# Shaping a minibinder against a response regulator receiver domain

The target is a Desulfatibacillum protein with a response regulator receiver domain, and the starting design is a 91-residue minibinder. All structures and binding effects described here come from computation, not experiment.

Target sequence: MPDYSILLVEDDYYIRNAIARDLQSRGYRVAAASGGEAALELLTVQSFDLVLTDLVMEQVGGLEVLKAAKTRSPDTMVIILTGYGKVSIAIEALRLGADDFLLKPAEPEEIHFRVKKCLQKREFRLRIRAYEEILPVCCECKKIRDDRGRESGAGDWMDLEDYLVEREKIKVDATLCPDCGG

Starting binder: GDSDDDTIAELEARLEAHNVDLSERPRRDIRRLRRRLRELLAAAAAAGDDDDGGDAVERALIRLLIDVKNFFSLYFDDDDVAVDLALLLFQ

Here is the predicted structure of the unmutated complex.
């Protein structure tokens, strides 16, 4: 499992420590902030793969943390975890770019599940963007040159399916599009 | 008329405008999600503001909102579009 970095923003000492310890035990690197102001300071000096933030905090709230995280990096995933839950607030968070919204109390397994899902989505988006920018494709046969672990231009040419399975570890499930299916 | 059919038709039209292939499975899933929403809204109306049942229904509505947004994200890279479609389904 990649060494993902998480910023946990929670003003309750005991809740913060319990969540941080559980996530650390699962292999995540966790930085903990006791409030929104501390979170904003950390966001200026560190990059995180995911931010898990409470919504209601004194001075700087979770929506401000959300905006700051997304402004620093649109690829940073943000999960709101709060004891205050209305559909209207969840809608506002989604409009501001939140990737998930959890209500306290949340079981540690549910927190982990949602964190894992968000990070998987982030990894998928980053891989697609990298392919669009730099993926060398033969204009005639549509094979892809795999330069990984080699000098640029020195790689072997392979079919897209083989490239996805072998180099990206993506499962390929073959099916027919409407034009080819019958 | 039937407001569910109008909402579903609008959603399908928007998906088709983005060249999403609407096979039987996506159409069935959209109808299932809309039906689940109406069940939760009916339960919310019966529960009232101060009822513990109302809190449980609100939690279920929030989970459904997130699930619907993620369903539309299967078809769009732009999360703003997925959120717009989810909110349309929530009308």
């Amino acid at each position: 499992m990649p060494d993902y970095s998480i910023l946990l923003v929670e003003d309750d000492y005991y809740i913060r420590n319990a969540i941080a310890r559980d996530l650390q035990s699962r292999g995540y690197r966790v930085a903990a902030a006791s409030g929104g102001e501390a979170a904003l300071e950390l966001l200026t000096v560190q990059s995180f793969d995911l931010v898990l933030t409470d919504l209601v905090m004194e001075q700087v709230g979770g929506l401000e943390v959300l905006k700051a995280a997304k402004t620093r990096s649109p690829d940073t995933m943000v999960i709101i975890l709060t004891g205050y839950g209305k559909v209207s607030i969840a809608i506002e968070a989604l409009r501001l770019g939140a990737d998930d919204f959890l209500l306290k109390p949340a079981e540690p397994e549910e927190i982990h599940f949602r964190v894992k899902k968000c990070l998987q989505k982030r990894e998928f988006r980053l891989r697609i963007r990298a392919y669009e920018e730099i993926l060398p494709v033969c204009c005639e046969c549509k094979k892809i040159r795999d330069d990984r672990g080699r000098e640029s231009g020195a790689g072997d040419w392979m079919d897209l399916e083989d490239y996805l399975v072998e180099r990206e570890k993506i499962k390929v499930d073959a099916t027919l599009c409407p034009d080819c299916g019958g | 008329g039937d407001s569910d059919d109008d909402t579903i038709a609008e959603l399908e039209a928007r998906l088709e405008a983005h060249n999403v292939d609407l096979s039987e499975r996506p159409r069935r899933d959209i109808r299932r999600l809309r039906r689940r929403l109406r069940e939760l809204l009916a339960a919310a109306a019966a529960a009232g503001d101060d009822d513990d049942g109302g809190d449980a229904v609100e939690r279920a509505l929030i989970r459904l909102l997130i699930d619907v947004k993620n369903f539309f994200s299967l078809y769009f890279d732009d999360d703003d579009v997925a959120v717009d479609l989810a909110l349309l389904l929530f009308q």

The binder sits on the target through its third and fourth helices. From helix 3, Ile62 nestles among the target's Gly85, Lys86, Val87, Ala90, Phe101 and Leu103, while Leu65 and Ile66 meet target Leu94. Binder Glu58 and Arg59 hydrogen bond to the target backbone at Val87 and Lys104, respectively. From helix 4, Val83, Asp84 and Leu87 gather around target Arg95.

Each step mutates the parent sequence, meaning the best design so far, and is judged against it.

## Step 1: Glu58 to Ser and Leu65 to Arg

Scored Glu58 to Ser with Leu65 to Arg. Predicted verdict: a large loss. In the parent, Glu58 rests against target Lys86 and bonds to the Val87 backbone, while Leu65 covers target Ala90, Ile91 and Leu94. The mutant cannot be placed on the target with confidence, so its contacts are unknown. Serine may be too short, and arginine brings charge to a greasy patch, but the two effects cannot be separated. The parent stays.

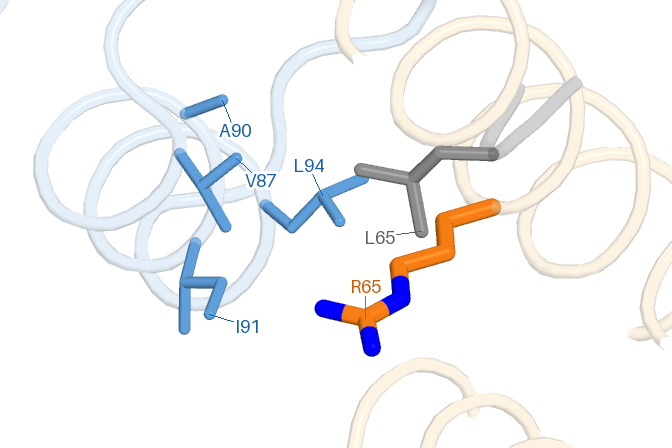
Leu65 to Arg near target Val87, Ala90, Ile91 and Leu94, with the old side chain gray, the new one orange and target residues blue. Throughout, dashed lines are the polar contacts of just the one model drawn; some don't hold up in repeat predictions, and the text doesn't count them.

## Step 2: Ile66 to Val

Ile66 to Val is called better for predicted binding. Valine, one carbon smaller, keeps the contact with target Leu94 and adds one with Asp100. Binder Lys69 now lies against Leu94, and Asp79 and Asp80 engage target Arg95. Two like-charge pairings, binder Lys69 with target Lys121 and binder Asp79 with target Asp99, disappear, as does the contact of binder Leu61 with target Val87. The smaller side chain probably lets the helices settle more comfortably. This mutant becomes the parent sequence.

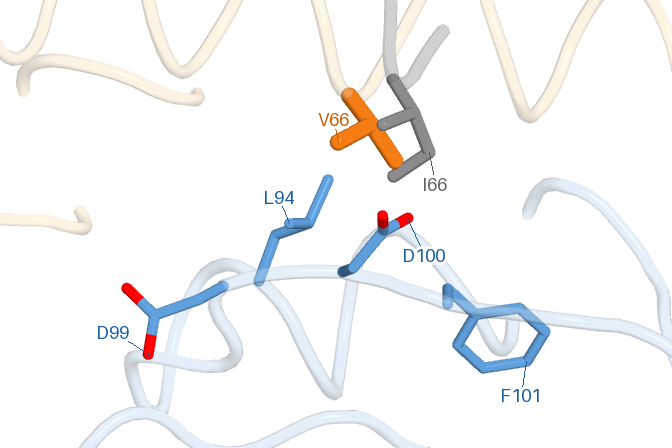
Ile66 to Val beside target Leu94, Asp99, Asp100 and Phe101.

## Step 3: Lys69 to Gln

Assuming the binder acquires Lys69 to Gln, the complex is expected to be much less stable. Glutamine leans on target Leu94 just as lysine does. Binder Asp79 loses its packing against target Arg95, although new hydrogen bonds form elsewhere. These shifts hardly explain so large a drop, and the missing positive charge may matter. Lys69 is kept.

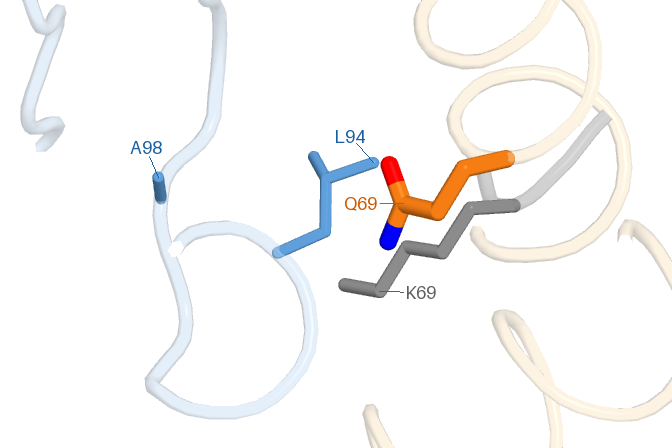
Lys69 to Gln near target Leu94 and Ala98.

## Step 4: Asn70 to Asp and Leu74 to Phe

Flag on Asn70 to Asp with Leu74 to Phe: likely no change in predicted affinity. At position 70, a hydrogen bond to target Lys121 becomes a salt bridge. Phe74 reaches target Phe124, where leucine has no steady partner, while binder Asp79 slips off target Arg95. Extra contacts need not add up to a better design, and neither mutation is carried forward.

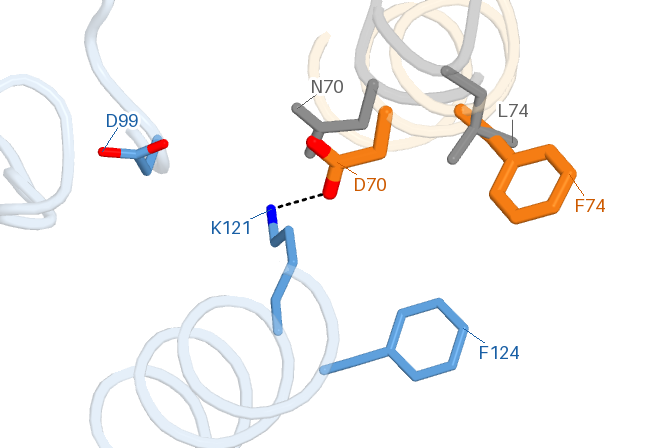
Asn70 to Asp and Leu74 to Phe, with target Asp99, Lys121 and Phe124.

## Step 5: Thr7 to Leu

For Thr7 to Leu, the computed verdict is a loss. This position lies in helix 1, and neither side chain makes lasting contact with the target. The interface offers no explanation, and Thr7 remains.

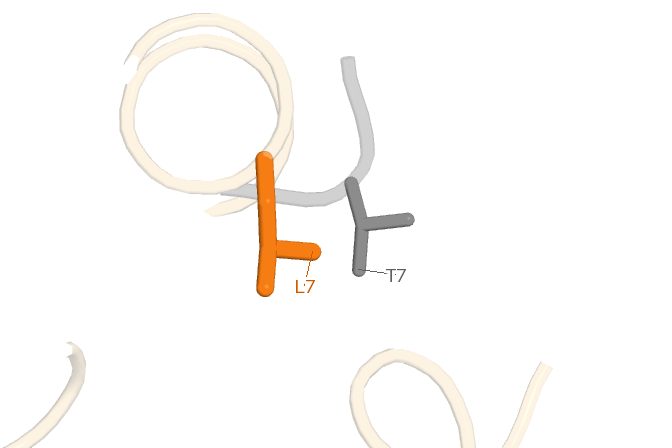
Thr7 to Leu, with the old binder overlaid on the new pose and no target residue close enough to draw.

## Step 6: Lys69 to Thr

Lys69 to Thr draws a predicted call of worse. Threonine still touches target Leu94, and the surrounding contacts hold. As with glutamine, keeping that contact is not enough, which hints that lysine's charge or reach contributes. The parent is unchanged.

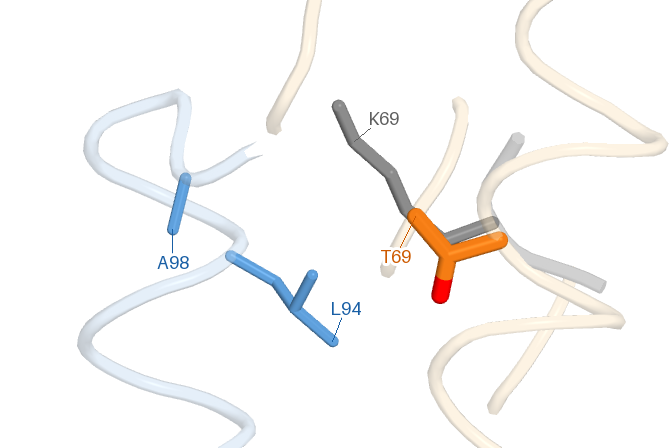
Lys69 to Thr near target Leu94 and Ala98.

## Step 7: Ile62 to Leu and Val66 to Ile

If the binder takes on Ile62 to Leu and Val66 to Ile, the modelled complex becomes far less stable. Ile62 touches target Lys86, Val87, Ala90, Phe101 and Leu103, whereas leucine keeps only Leu103. The restored Ile66 meets Phe101 instead of Leu94 and Asp100. Binder Glu58 loses both its contacts, and Leu65 leaves target Ile91. Helix 3 seems to seat poorly, though neither mutation alone can take the blame. Both are discarded.

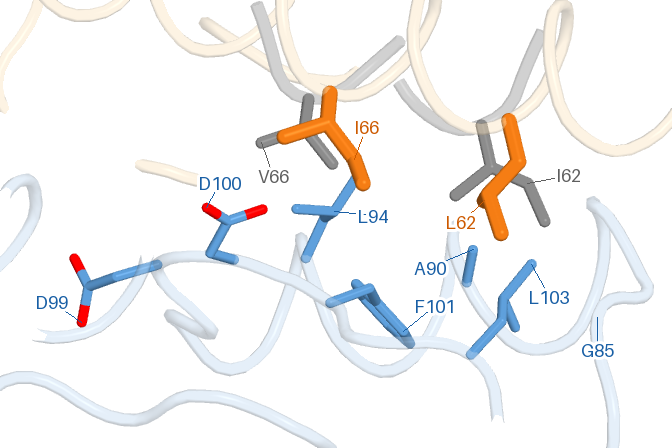
Ile62 to Leu and Val66 to Ile among target Gly85, Ala90, Leu94, Asp99, Asp100, Phe101 and Leu103.

## Step 8: Asp29 to Val and Lys69 to Ala

Flag on Asp29 to Val with Lys69 to Ala: a large predicted affinity loss. Position 29, in helix 2, has no stable target contact in either form. Alanine only grazes target Leu94, and binder Ile62 loses target Ala90. New polar contacts, including a salt bridge from binder Asp67 to target Arg114, do not compensate. Earlier steps make the loss of Lys69 a plausible cause, but Val29 may contribute. The parent stands.

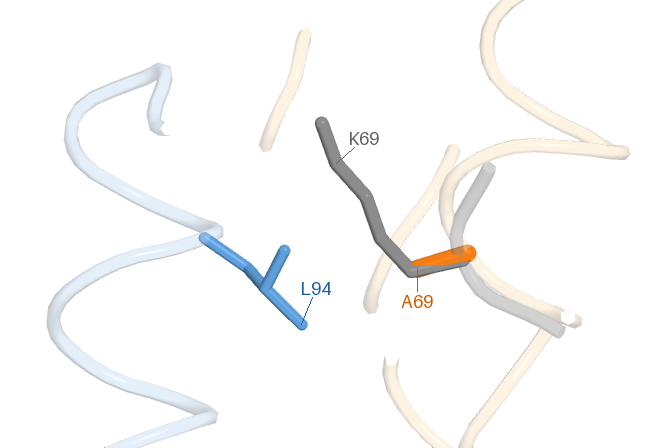
Lys69 to Ala beside target Leu94, with the old binder overlaid on the new pose.

## Step 9: Arg63 to Lys

Scored Arg63 to Lys, with a predicted verdict of heavy loss. In the parent, this helix 3 arginine forms a salt bridge with target Asp100 and lies against Arg114 despite their like charges. Lysine holds no steady contact. Binder Val66 also loses target Leu94, and Asp79 and Asp80 lose contacts with Arg95. Charge alone seems insufficient here: arginine's flat guanidinium group can offer several hydrogen bonds and stack on another arginine. Arg63 is retained.

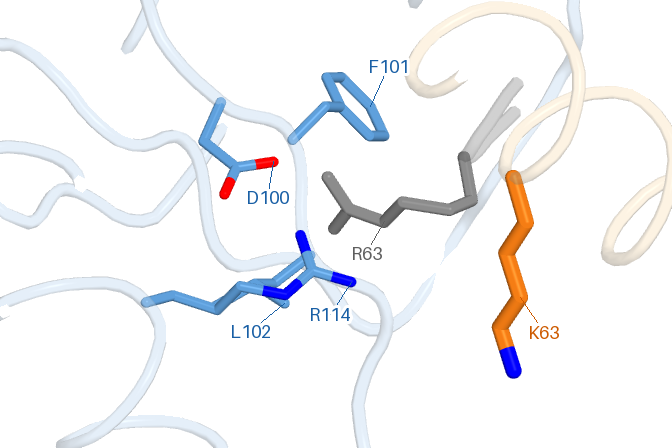
Arg63 to Lys near target Asp100, Phe101, Leu102 and Arg114.

## Step 10: Ile62 to Leu and Leu87 to Ile

For Ile62 to Leu with Leu87 to Ile, the computed call is much worse. Leu62 keeps only target Val87 and Leu103 out of isoleucine's partners. In helix 4, binder Ile87 holds target Ile91 and adds Arg95. Binder Glu58 again lets go, and Arg63 loses its salt bridge. The resemblance to step 7 suggests that the site prefers isoleucine's branching at position 62, although Leu62 is never tested alone. Neither mutation is kept.

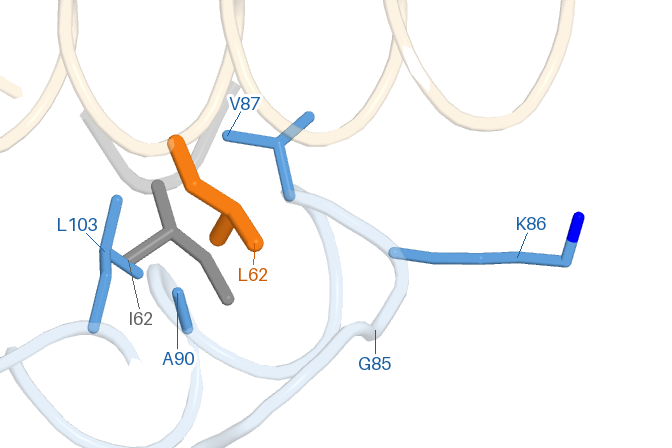
Ile62 to Leu among target Gly85, Lys86, Val87, Ala90 and Leu103, with the old binder overlaid on the new pose.

## Step 11: Leu11 to Ala and Lys69 to Met

Assuming the binder acquires Leu11 to Ala and Lys69 to Met, a much less stable complex is predicted. Position 11, in helix 1, has no regular target partner before or after. Methionine preserves the contact with target Leu94, while binder Asp79 comes off target Arg95. Methionine resembles lysine in length but is uncharged, which again points toward charge, though Ala11 could also weaken the binder's fold. The parent is retained.

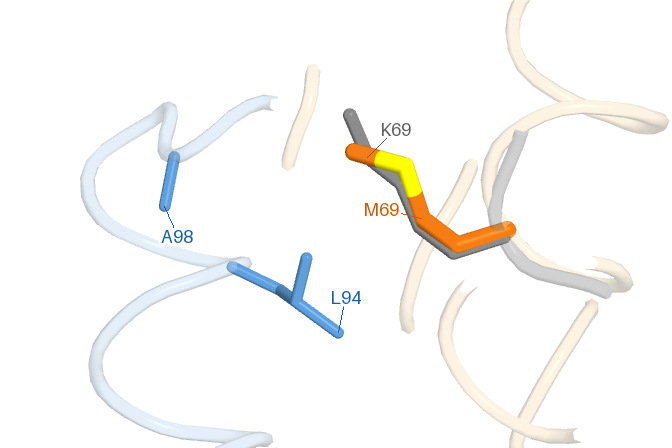
Lys69 to Met near target Leu94 and Ala98, with the old binder overlaid on the new pose.

## Step 12: Leu74 to Phe

Leu74 to Phe alone is flagged as making about no difference to predicted affinity. The ring just brushes target Phe124, which leucine does not steadily reach, and binder Arg63 gains a hydrogen bond to the target's Phe101 backbone. Such a glancing contact probably buries little surface. Leu74 stays.

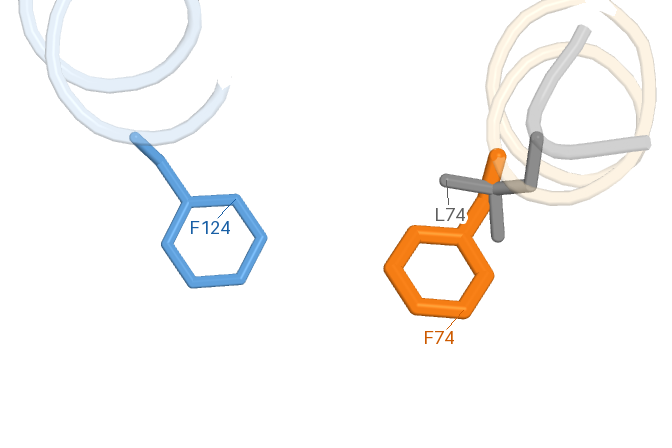
Leu74 to Phe beside target Phe124.

## Step 13: Lys69 to Tyr

On Lys69 to Tyr, the modelled verdict is a loss. Tyrosine rests on target Leu94 in lysine's place, but binder Val66 loses Leu94 and Asp79 loses target Arg95. The ring may crowd its neighbors, and like the other replacements here, it lacks a positive charge. The parent keeps its lysine.

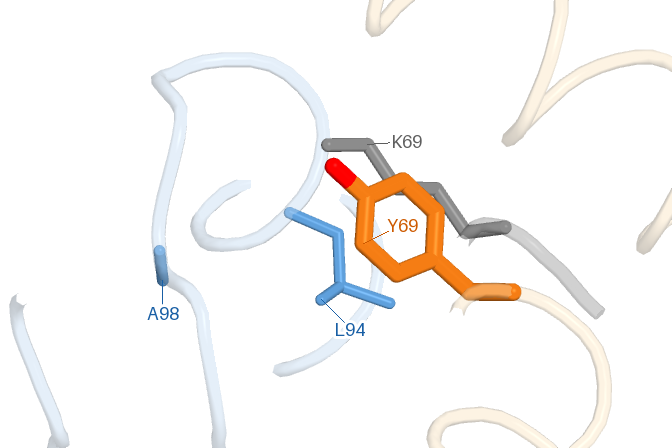
Lys69 to Tyr near target Leu94 and Ala98.

## Step 14: Arg59 to Gln and Asp80 to Tyr

Arg59 to Gln with Asp80 to Tyr is called far worse for predicted binding. Gln59 still touches target Leu103 but lacks arginine's hydrogen bond to the Lys104 backbone. Tyr80 merely lies against target Arg95, where aspartate makes a salt bridge and a backbone hydrogen bond. Polar anchors vanish on both helices, and either loss could be responsible. The pair is dropped.

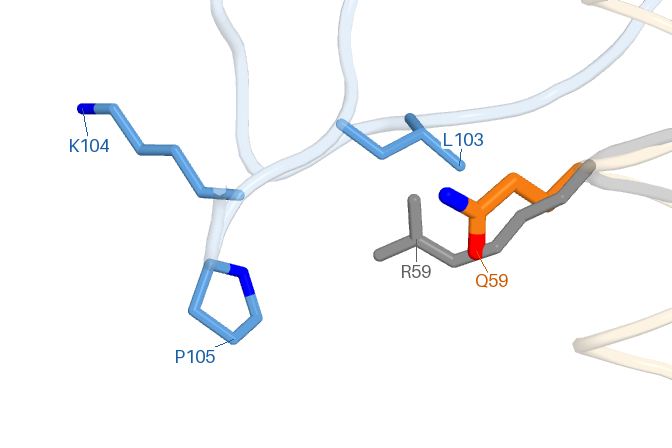
Arg59 to Gln near target Leu103, Lys104 and Pro105.

## Step 15: Val83 to Ile

Should the binder acquire Val83 to Ile, the complex is expected to be less stable. Both side chains touch target Leu94 and Arg95. With isoleucine, however, binder Lys69 loses Leu94 and Asp79 loses Arg95, while a few contacts form elsewhere. The extra carbon may nudge these neighbors away from an already snug site. Val83 remains.

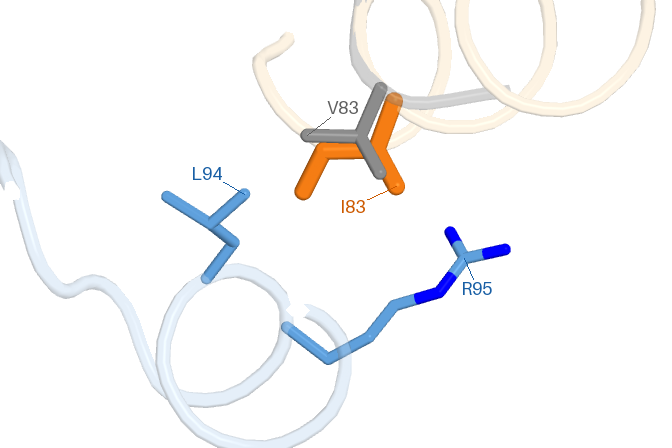
Val83 to Ile against target Leu94 and Arg95, with the old binder overlaid on the new pose.

## Step 16: Arg63 to Lys and Asn70 to Thr

Flag on Arg63 to Lys with Asn70 to Thr: a steep predicted affinity loss. Lys63 again fails to hold target Asp100 or Arg114, and Thr70 gives up asparagine's hydrogen bond to target Lys121. Binder Val66 loses both its partners, and the like-charge pairings relieved in step 2 return. Since Lys63 alone also fares far worse, threonine's share is unclear. The parent carries on.

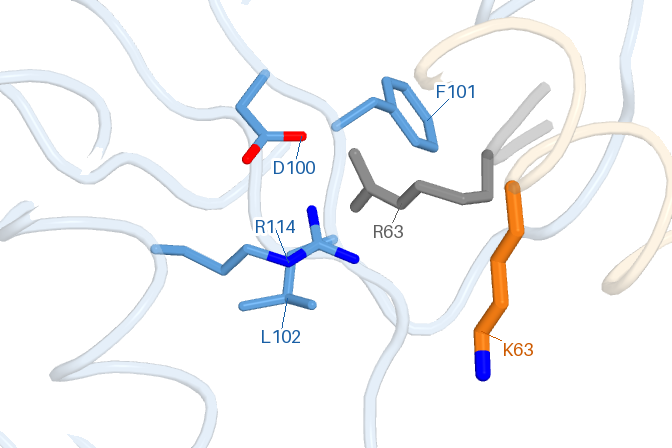
Arg63 to Lys with target Asp100, Phe101, Leu102 and Arg114.

## Step 17: Arg14 to Glu and Gly54 to Arg

Scored Arg14 to Glu with Gly54 to Arg. Predicted verdict: a gain. Neither position 14 in helix 1 nor position 54 in helix 3 steadily touches the target, before or after. Binder Arg63 gains a hydrogen bond to the target's Phe101 backbone, but that bond also appears in poorer designs, so the contacts do not explain the gain. Replacing glycine might steady helix 3, though neither mutation is tested separately. Both are carried forward.

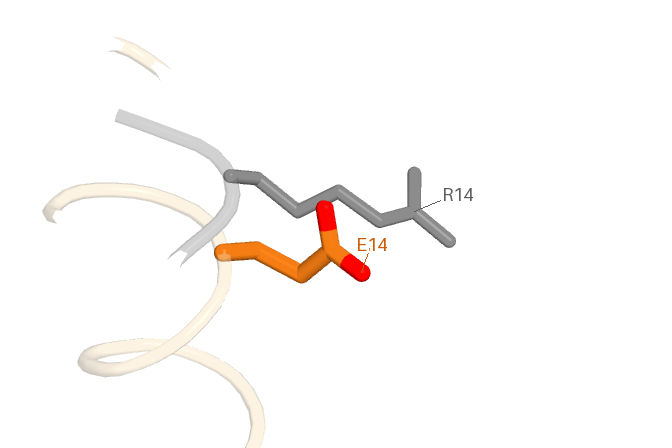
Arg14 to Glu, with no target residue close enough to draw.

## The final design and what the target wants

The best design comes from step 17 and combines Arg14 to Glu, Gly54 to Arg and Ile66 to Val. It is predicted to bind better than the start, with a confidently modelled interface.

Final binder: GDSDDDTIAELEAELEAHNVDLSERPRRDIRRLRRRLRELLAAAAAAGDDDDGRDAVERALIRLLVDVKNFFSLYFDDDDVAVDLALLLFQ

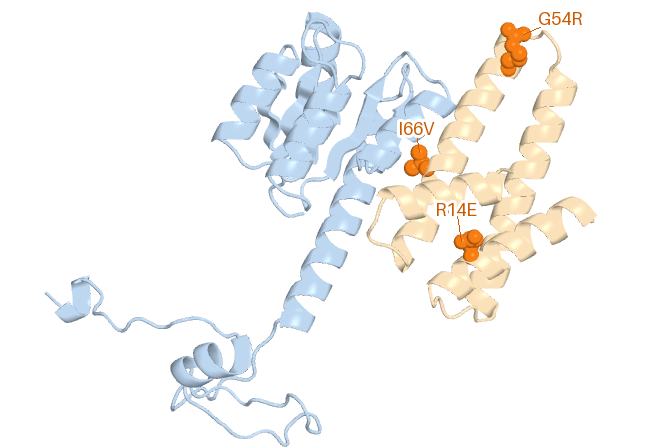
The whole final complex, with the target pale blue, the binder pale orange and side chains that differ from the start as orange spheres.

The predictions favor a closely fitted hydrophobic center. Binder Ile62 fills the site around target Val87, Ala90, Phe101 and Leu103, while Leu65 and Leu87 cover target Ile91. At binder positions 66 and 83, both against target Leu94, valine fares better than isoleucine.

Around that center, they favor specific polar side chains: Arg63 for target Asp100 and Arg114, and Lys69 beside target Leu94, where every uncharged replacement appears in a poorer design. Binder Asp80 and Asp84 supply negative charge for target Arg95, and Glu58 and Arg59 bond to the target backbone, though these are never mutated singly. Binder Asn70 reaches target Lys121, and aspartate seems tolerated there.

The predictions argue against lysine at binder position 63 and extra bulk at 66 or 83 and, on the weaker evidence of paired mutations, against leucine at 62 or arginine at 65. An aromatic ring at 74 offers no predicted benefit. Against this target, even a conservative swap can unsettle contacts well beyond the mutated residue.